The target is a DUF4180 domain-containing protein from Cytophagales.

Target sequence: MNHSLHNINGQVIAELHANGTIIRDAQQFLEIMMNLPADKMVIHQACIDESFFDLRSGLAGEILQKVVNYSRQLGIVGDFSSYESKSLRDFIRESNKSNTVVFVSTLGDALKRLSA

Starting nanobody, numbered sequentially along the chain: QVQLVESGGGMVQPGGSLRLSCAASGFTFSFFYDSWVRRAPGKGPEWVSTIFSDGEEKYYADSVKGRFTISRDNAKNTLYLQMNSLKPEDTALYYCARTEYYFRVFKFSYHWGQGTQVTVSS

Modelled complex:
Amino acid sequence: MNHSLHNINGQVIAELHANGTIIRDAQQFLEIMMNLPADKMVIHQACIDESFFDLRSGLAGEILQKVVNYSRQLGIVGDFSSYESKSLRDFIRESNKSNTVVFVSTLGDALKRLSA
Amino acid sequence: QVQLVESGGGMVQPGGSLRLSCAASGFTFSFFYDSWVRRAPGKGPEWVSTIFSDGEEKYYADSVKGRFTISRDNAKNTLYLQMNSLKPEDTALYYCARTEYYFRVFKFSYHWGQGTQVTVSS
């Protein structure tokens, strides 16, 4: 699995690199997360199936549960401003109140949040 | 533990109406979103409709748009499905599915009822 490692104040964060969507279910996510050499990971929005951003699909719930169950942290880098669902926007805003699963617009912000 | 009880099903002729209810019992809490799902004889589950916690963000399957209306009463902790202009193909066991989200622990909890039968036939 292609990735970059970022070391910030002694904390190692893995950035996943992919051409297009490679995460289509929670089992695929788990396999990727467990094969990265860090407990903190960043993915880009294009890597994950769009159904993640439809709360009714259940994919977000399943993935976040894996992150929590394995004591990990996740940053998702992308552009979330175009989503019209109020409930999705509320979900993202609530998630961003902690540093466990964050939705940010730049890699730099993801690295800052995950190393805090 | 949350228990969900659907009611309001029954036998009705084509063109008739029914109103389904899904009451939650147990500890009171806020459902993030709720759905109606139906299972026709010999078929798998089919999503019908979803409503989110504000009671205004709603979605419908194409097969029911314009005929069915989802609503919720947060004070009574009850989910509703108003079904008008019923057709024989609406015959199914109708389940409610209600979803909680606990943002402090990033945990979704999913709850399902036992279902209520709707039969549309002449």

Every structure here, and every judgement that a mutation raises, lowers or preserves binding, is computed rather than measured.

How is predicted binding affected by Y33R and F106L together in the binder? Negatively. In the starting design, the binder's Tyr33 in CDR1 rests against target Leu55 and hydrogen-bonds to its backbone, while Phe106 in CDR3 lies among target Leu64, Val68, Ser95, Thr100 and Val101. The mutant gives up both aromatic rings and cannot be placed reliably on the target. Either mutation could be responsible, and neither is kept.

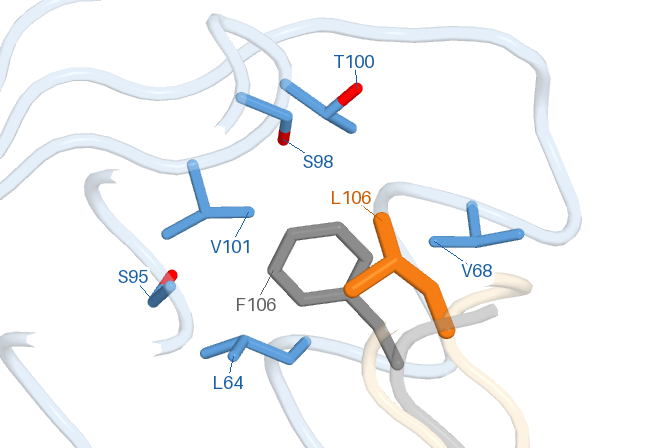
F106L is shown with target Leu64, Val68, Thr100 and Val101, with the old side chain in gray, the new one in orange and target residues in blue. Dashes in these pictures mark polar contacts in a single prediction; some don't hold up in repeat predictions, and the text doesn't count them.

What do E57I and F106L do to how well the binder recognises the target? Predicted recognition suffers greatly against the start, which remains the best design so far. The binder's Glu57 in CDR2 hydrogen-bonds to target Ser85 and Ser87, which an isoleucine side chain cannot do. That may add to any cost of shrinking Phe106, but the mutant has no dependable pose and the effects cannot be separated.

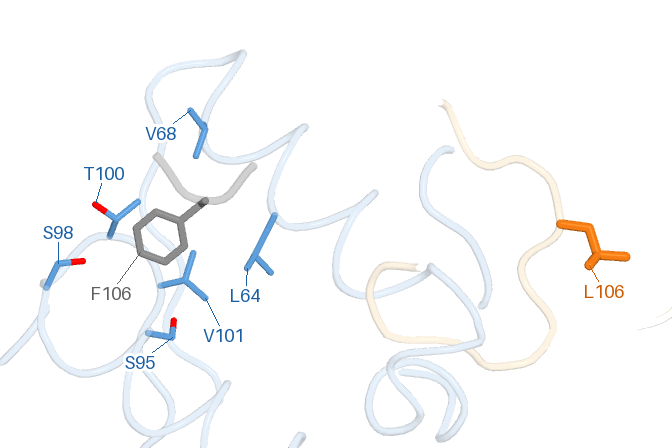
F106L is shown near target Leu64, Val68 and Val101, with the mutant laid onto the earlier design's pose.

Is F52H a gain, a loss or neutral for binding? A large predicted loss, so it is dropped. The binder's Phe52 in CDR2 sits against target Leu55, Arg56 and Ser87. Histidine keeps a ring, but a smaller and more polar one that probably suits this surface less well. Where the mutant would sit is uncertain.

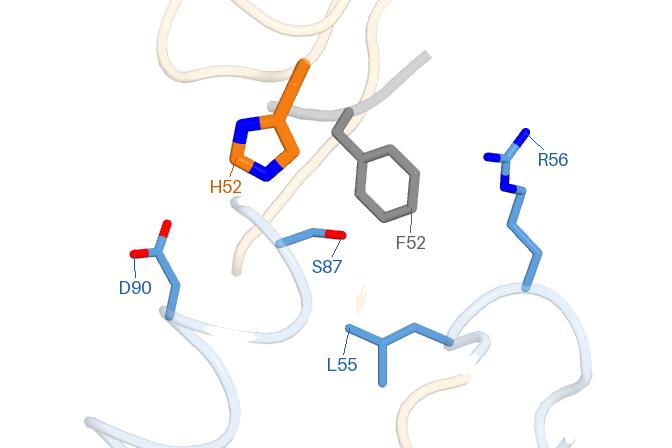
F52H is shown with target Leu55, Arg56, Ser87 and Asp90.

Will the target be bound less tightly after T99Y and Y101F? No, it is predicted to be bound far more tightly, and this mutant becomes the best design so far. In the binder's CDR3, Thr99 makes no steady contact, whereas Tyr99 grazes target Gly58 and Gly61. Tyr101 meets only target Phe91, while Phe101 also reaches Gly61 and Leu64. Losing the hydroxyl may let the ring settle into this nonpolar patch, although the gain belongs to the pair.

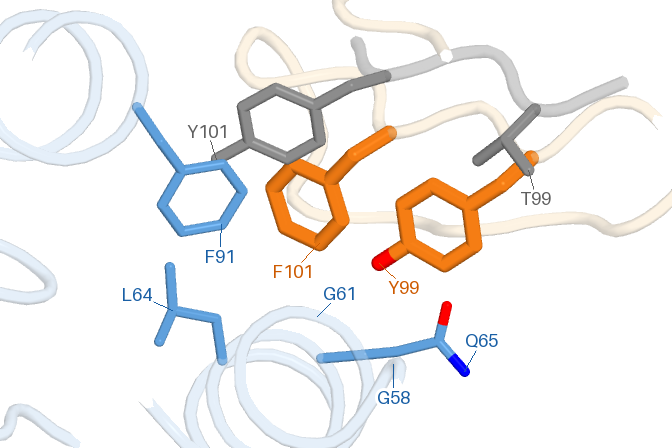
T99Y and Y101F are shown with target Gly58, Gly61, Leu64 and Phe91.

How do F31V and F103N affect binding? Very negatively, the prediction says, and both are discarded. In the best design so far, the binder's Phe31 in CDR1 contacts target Leu55, Ser87 and Phe91, and Phe103 in CDR3 lies along target Phe91, Glu94 and Ser95. Smaller side chains would plausibly leave Phe91 less covered, but no trustworthy pose shows which mutation matters more.

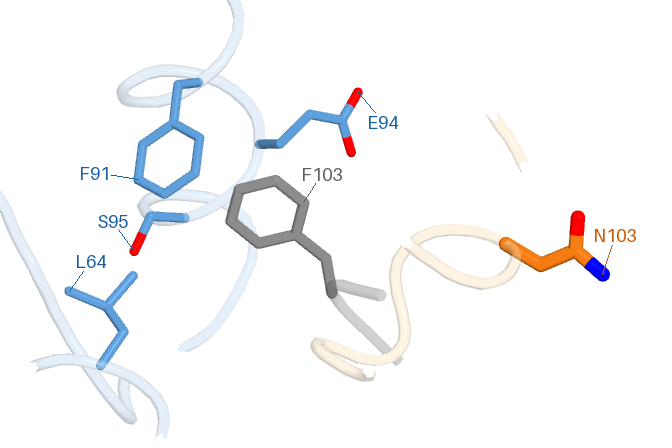
F103N is shown near target Phe91, Glu94 and Ser95, with the mutant laid onto the earlier design's pose.

How well does the binder recognise the target with Y33M and F108K? Computed recognition suffers badly, so neither is kept. The binder's Tyr33 now touches target Leu55 and Arg56. Its Phe108 in CDR3 lies against target Gly61, Glu62 and Gln65, with a hydrogen bond from its own backbone to Gln65. Flexible chains may replace these rings poorly, though the mutant's placement is too uncertain to tell.

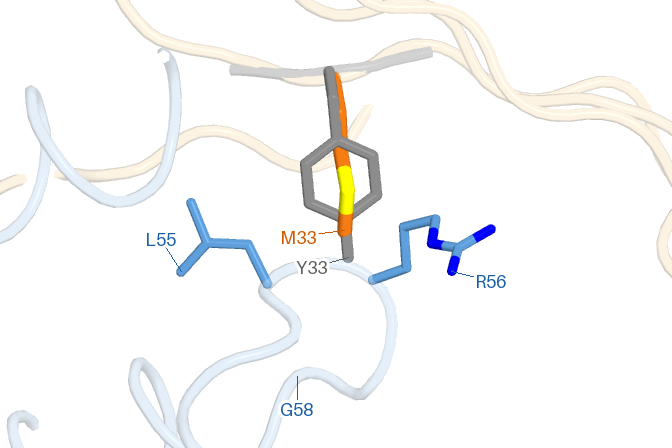
Y33M is shown with target Leu55, Arg56 and Gly58.

Does E57D count as a gain, a loss or neutral? A large loss in predicted binding, and Glu57 stays. Aspartate preserves the binder's negative charge but is one carbon shorter, and no reliable complex emerges. This suggests that the hydrogen bonds to target Ser85 and Ser87 are sensitive to how the carboxylate is positioned.

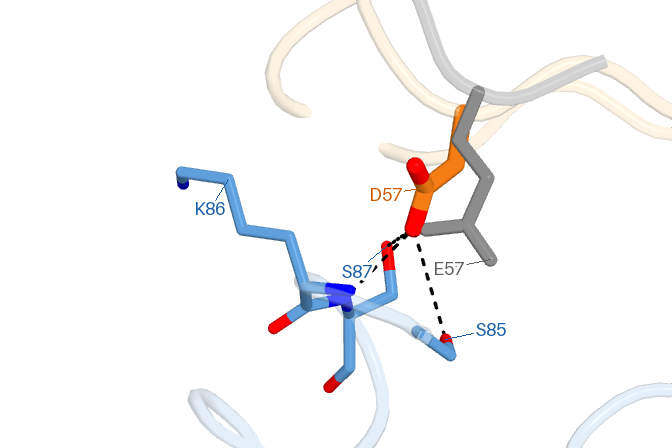
E57D is shown with target Ser85, Lys86 and Ser87.

Will the target be held less tightly after F108Q? No, more tightly in the prediction, making this the best design so far. The binder's Gln108 still lies against target Gly61 and Glu62 and keeps the backbone hydrogen bond to Gln65. It no longer packs against Gln65, and binder Tyr33 loses contact with target Arg56. A neutral polar side chain may suit the surroundings of Glu62 better than a ring, but the contacts alone do not explain the gain.

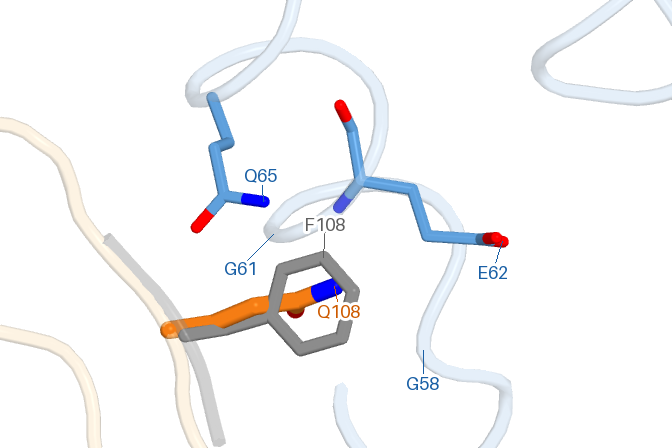
F108Q is shown with target Gly61, Glu62 and Gln65.

How is binding affected by F31Q? The predicted effect is strongly negative, and the mutation is dropped. The binder's Phe31 covers target Leu55, Ser87 and Phe91, whereas the glutamine mutant finds no convincing pose. Since this is the only mutation, position 31 matters in its own right, probably because a polar amide is a poor partner for leucine and phenylalanine.

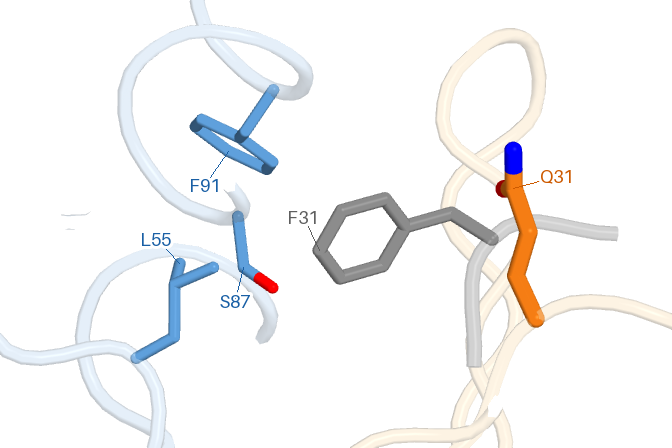
F31Q is shown with target Leu55, Ser87 and Phe91.

What does E57D do to recognition with Gln108 in place? Recognition is predicted to suffer, so glutamate is retained. The binder's Asp57 still hydrogen-bonds to target Ser85 and Ser87 and adds a bond to the Lys86 backbone, but loses the packing against Ser85. Nearby, binder Asp54 gains a salt bridge to target Lys86 while also approaching target Asp90. The lost packing and the repulsion between like charges may outweigh the new bonds.

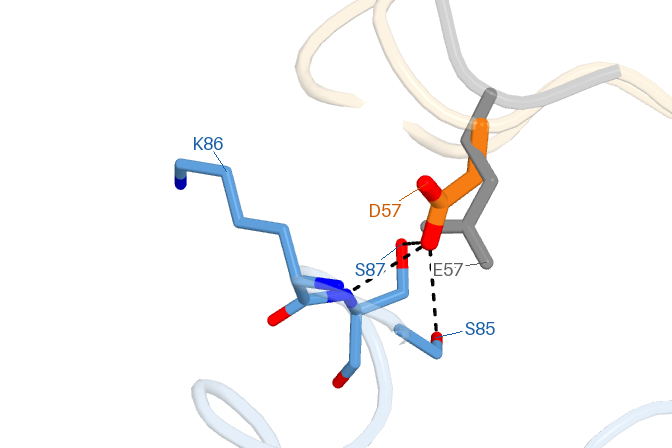
E57D is drawn beside target Ser85, Lys86 and Ser87.

Is the Y59M and Y110L mutant a gain, a loss or neutral? A large computed loss in binding, and neither mutation goes forward. In the binder's CDR2, Met59 contacts target Arg56 as Tyr59 does, but Phe52 loses its contact with that arginine. In CDR3, Tyr110 only brushes target Gly58, and Leu110 has no lasting contact. Poorer aromatic cover for Arg56 may contribute, though these modest changes do not fully explain so large a drop.

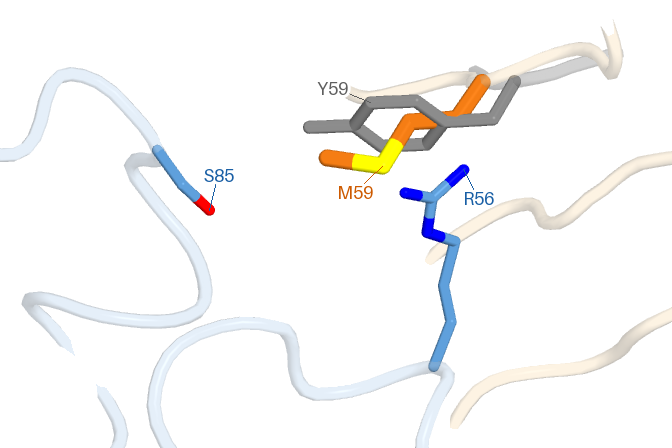
Y59M is shown with target Arg56 and Ser85.

Will the target be bound less tightly after Y99I? Yes, it is expected to be, and Tyr99 stays. The binder's tyrosine only skims target Gly61, and isoleucine makes no stable contact. Elsewhere, binder Gln108 trades packing against target Glu62 for a hydrogen bond to the Gly58 backbone, binder Tyr110 bonds to Glu62, and binder Tyr33 regains target Arg56. These contacts offer no clear explanation, so perhaps the ring helps to shape CDR3.

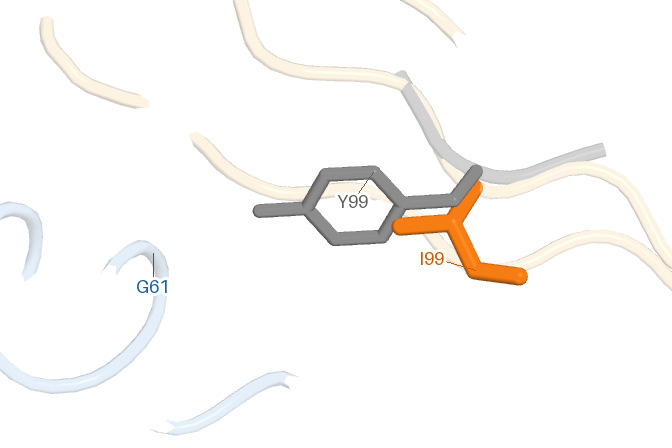
Y99I is shown with target Gly61.

How does F106S affect binding? Very negatively in the model, so it is set aside. The binder's Phe106 occupies a largely hydrophobic patch formed by target Leu64, Val68, Thr100 and Val101. Ser106 instead touches and hydrogen-bonds to target Asn69. That polar contact apparently cannot make up for the nonpolar surface that the ring buries.

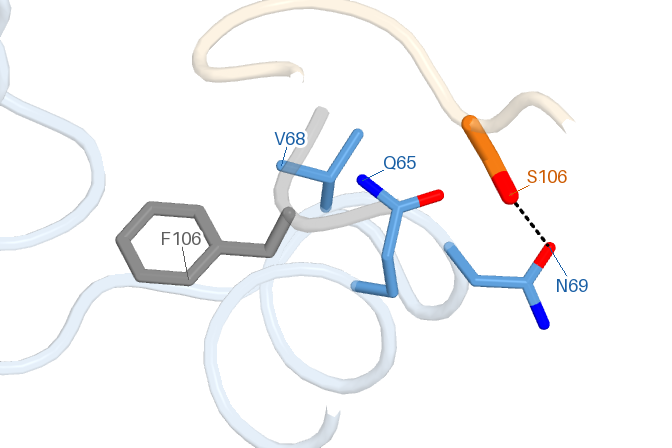
F106S is shown near target Gln65, Val68 and Asn69, with the old binder laid onto the new pose.

What happens to recognition with F101W and V105S? It is predicted to suffer greatly, and both are discarded. The binder's Trp101 keeps the contacts of Phe101 and adds target Gln65, while Ser105 loses valine's faint contact with target Val68. Binder Tyr33 gains target Arg56 but loses its hydrogen bond to Leu55, Phe106 loses target Val101, and Gln108 loses target Gly61. The larger ring may push its neighbours out of place, though V105S could share the blame.

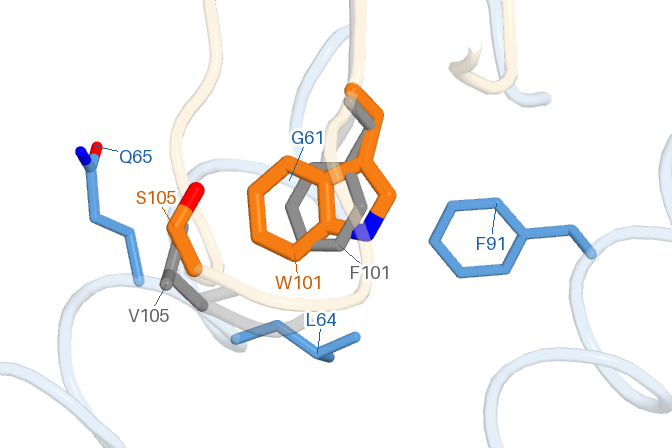
F101W and V105S are shown with target Gly61, Leu64, Gln65 and Phe91.

Do T50S and F52L amount to a gain, a loss or no change? A loss in predicted binding, so neither is kept. In the binder's CDR2, Thr50 packs against target Arg56, which Ser50 scarcely reaches. Leu52 keeps target Ser87 but gives up the contacts of Phe52 with Leu55 and Arg56. Both mutations remove bulk around the arginine, a likely source of the loss.

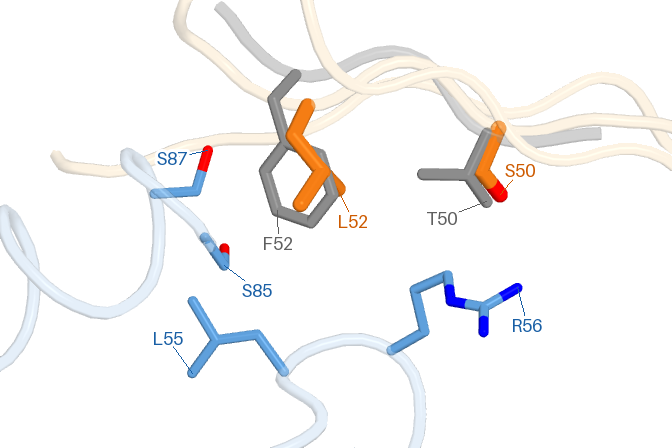
T50S and F52L are shown with target Leu55, Arg56 and Ser87.

Will the target be held less tightly after Y33F and T50W? No, it is modelled as held more tightly, and this becomes the best design so far. The binder's Phe33 gives up the hydrogen bond to the backbone of target Leu55 but rests against both Leu55 and Arg56. Binder Trp50 contacts Arg56 as threonine does, now with a broad aromatic face. Such faces often pair well with arginine, which may explain the gain, but neither mutation is tested alone.

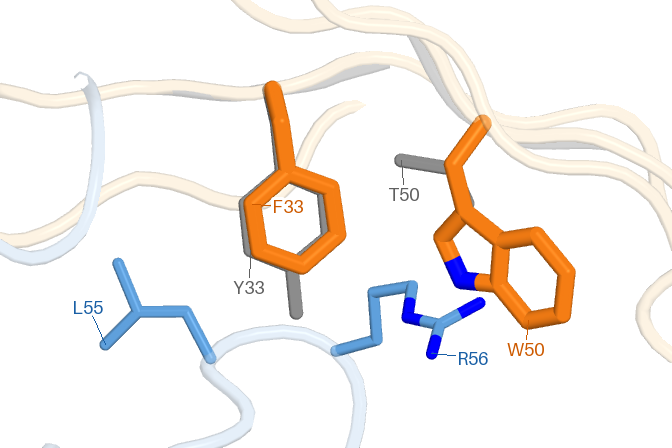
Y33F and T50W are shown with target Leu55 and Arg56.

How is binding affected by F31L? Negatively, according to the prediction, and Phe31 stays. The binder's Leu31 keeps target Leu55 and Phe91 but exchanges Ser87 for Asp90. Binder Phe33 picks up Ser87, while Phe52 shifts from target Leu55 and Arg56 to Lys86 and Asp90. Being hydrophobic seems insufficient here, as the ring's size and shape may also keep neighbouring side chains in position.

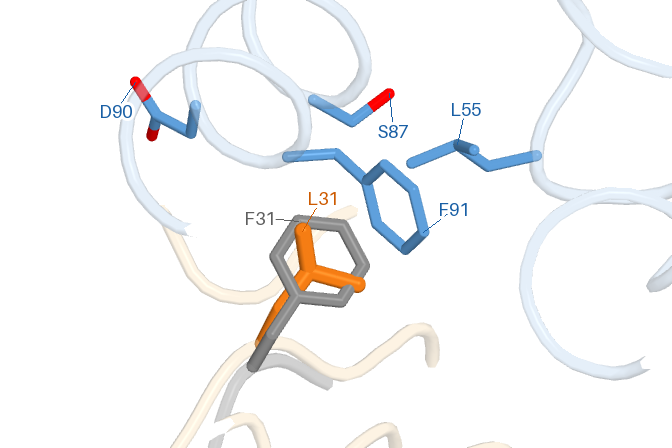
F31L is shown with target Leu55, Ser87, Asp90 and Phe91.

The best design overall carries Y33F, T50W, T99Y, Y101F and F108Q. Its interface is modelled with confidence, and its predicted binding is far better than that of the start.

Final sequence: QVQLVESGGGMVQPGGSLRLSCAASGFTFSFFFDSWVRRAPGKGPEWVSWIFSDGEEKYYADSVKGRFTISRDNAKNTLYLQMNSLKPEDTALYYCARYEFYFRVFKQSYHWGQGTQVTVSS

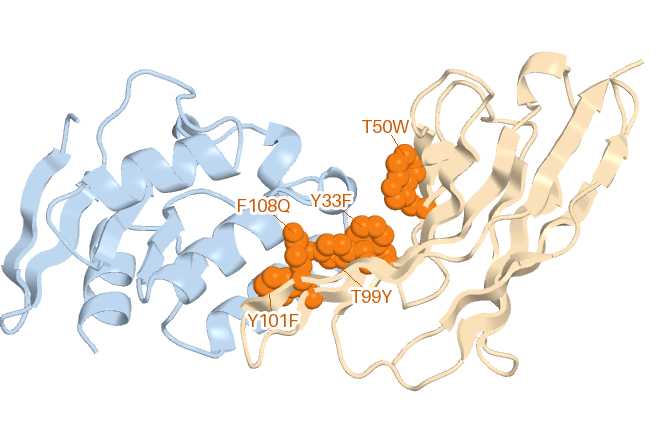
The whole final complex is shown with the target in pale blue, the binder in pale orange and the side chains that differ from the start as orange spheres.

Against this target, the predictions favor a mostly aromatic binding surface. Binder Phe33, Trp50, Phe52 and Tyr59 gather around target Arg56, with Phe33 and Phe52 also covering Leu55. Binder Phe31, Phe101 and Phe103 surround target Phe91, and Phe106 fills the patch at target Leu64, Val68, Thr100 and Val101. Single mutations support phenylalanine at binder positions 31, 52 and 106, and tyrosine over isoleucine at 99. The evidence for the other rings comes from paired mutations.

The favored polar residues on the binder are glutamate at 57, facing target Ser85 and Ser87, and glutamine at 108, beside target Gly61 and Glu62. The predictions argue against shortening Glu57, replacing the rings at 31, 52 or 106 with smaller or more polar side chains, and, less certainly, enlarging Phe101 or removing bulk around target Arg56.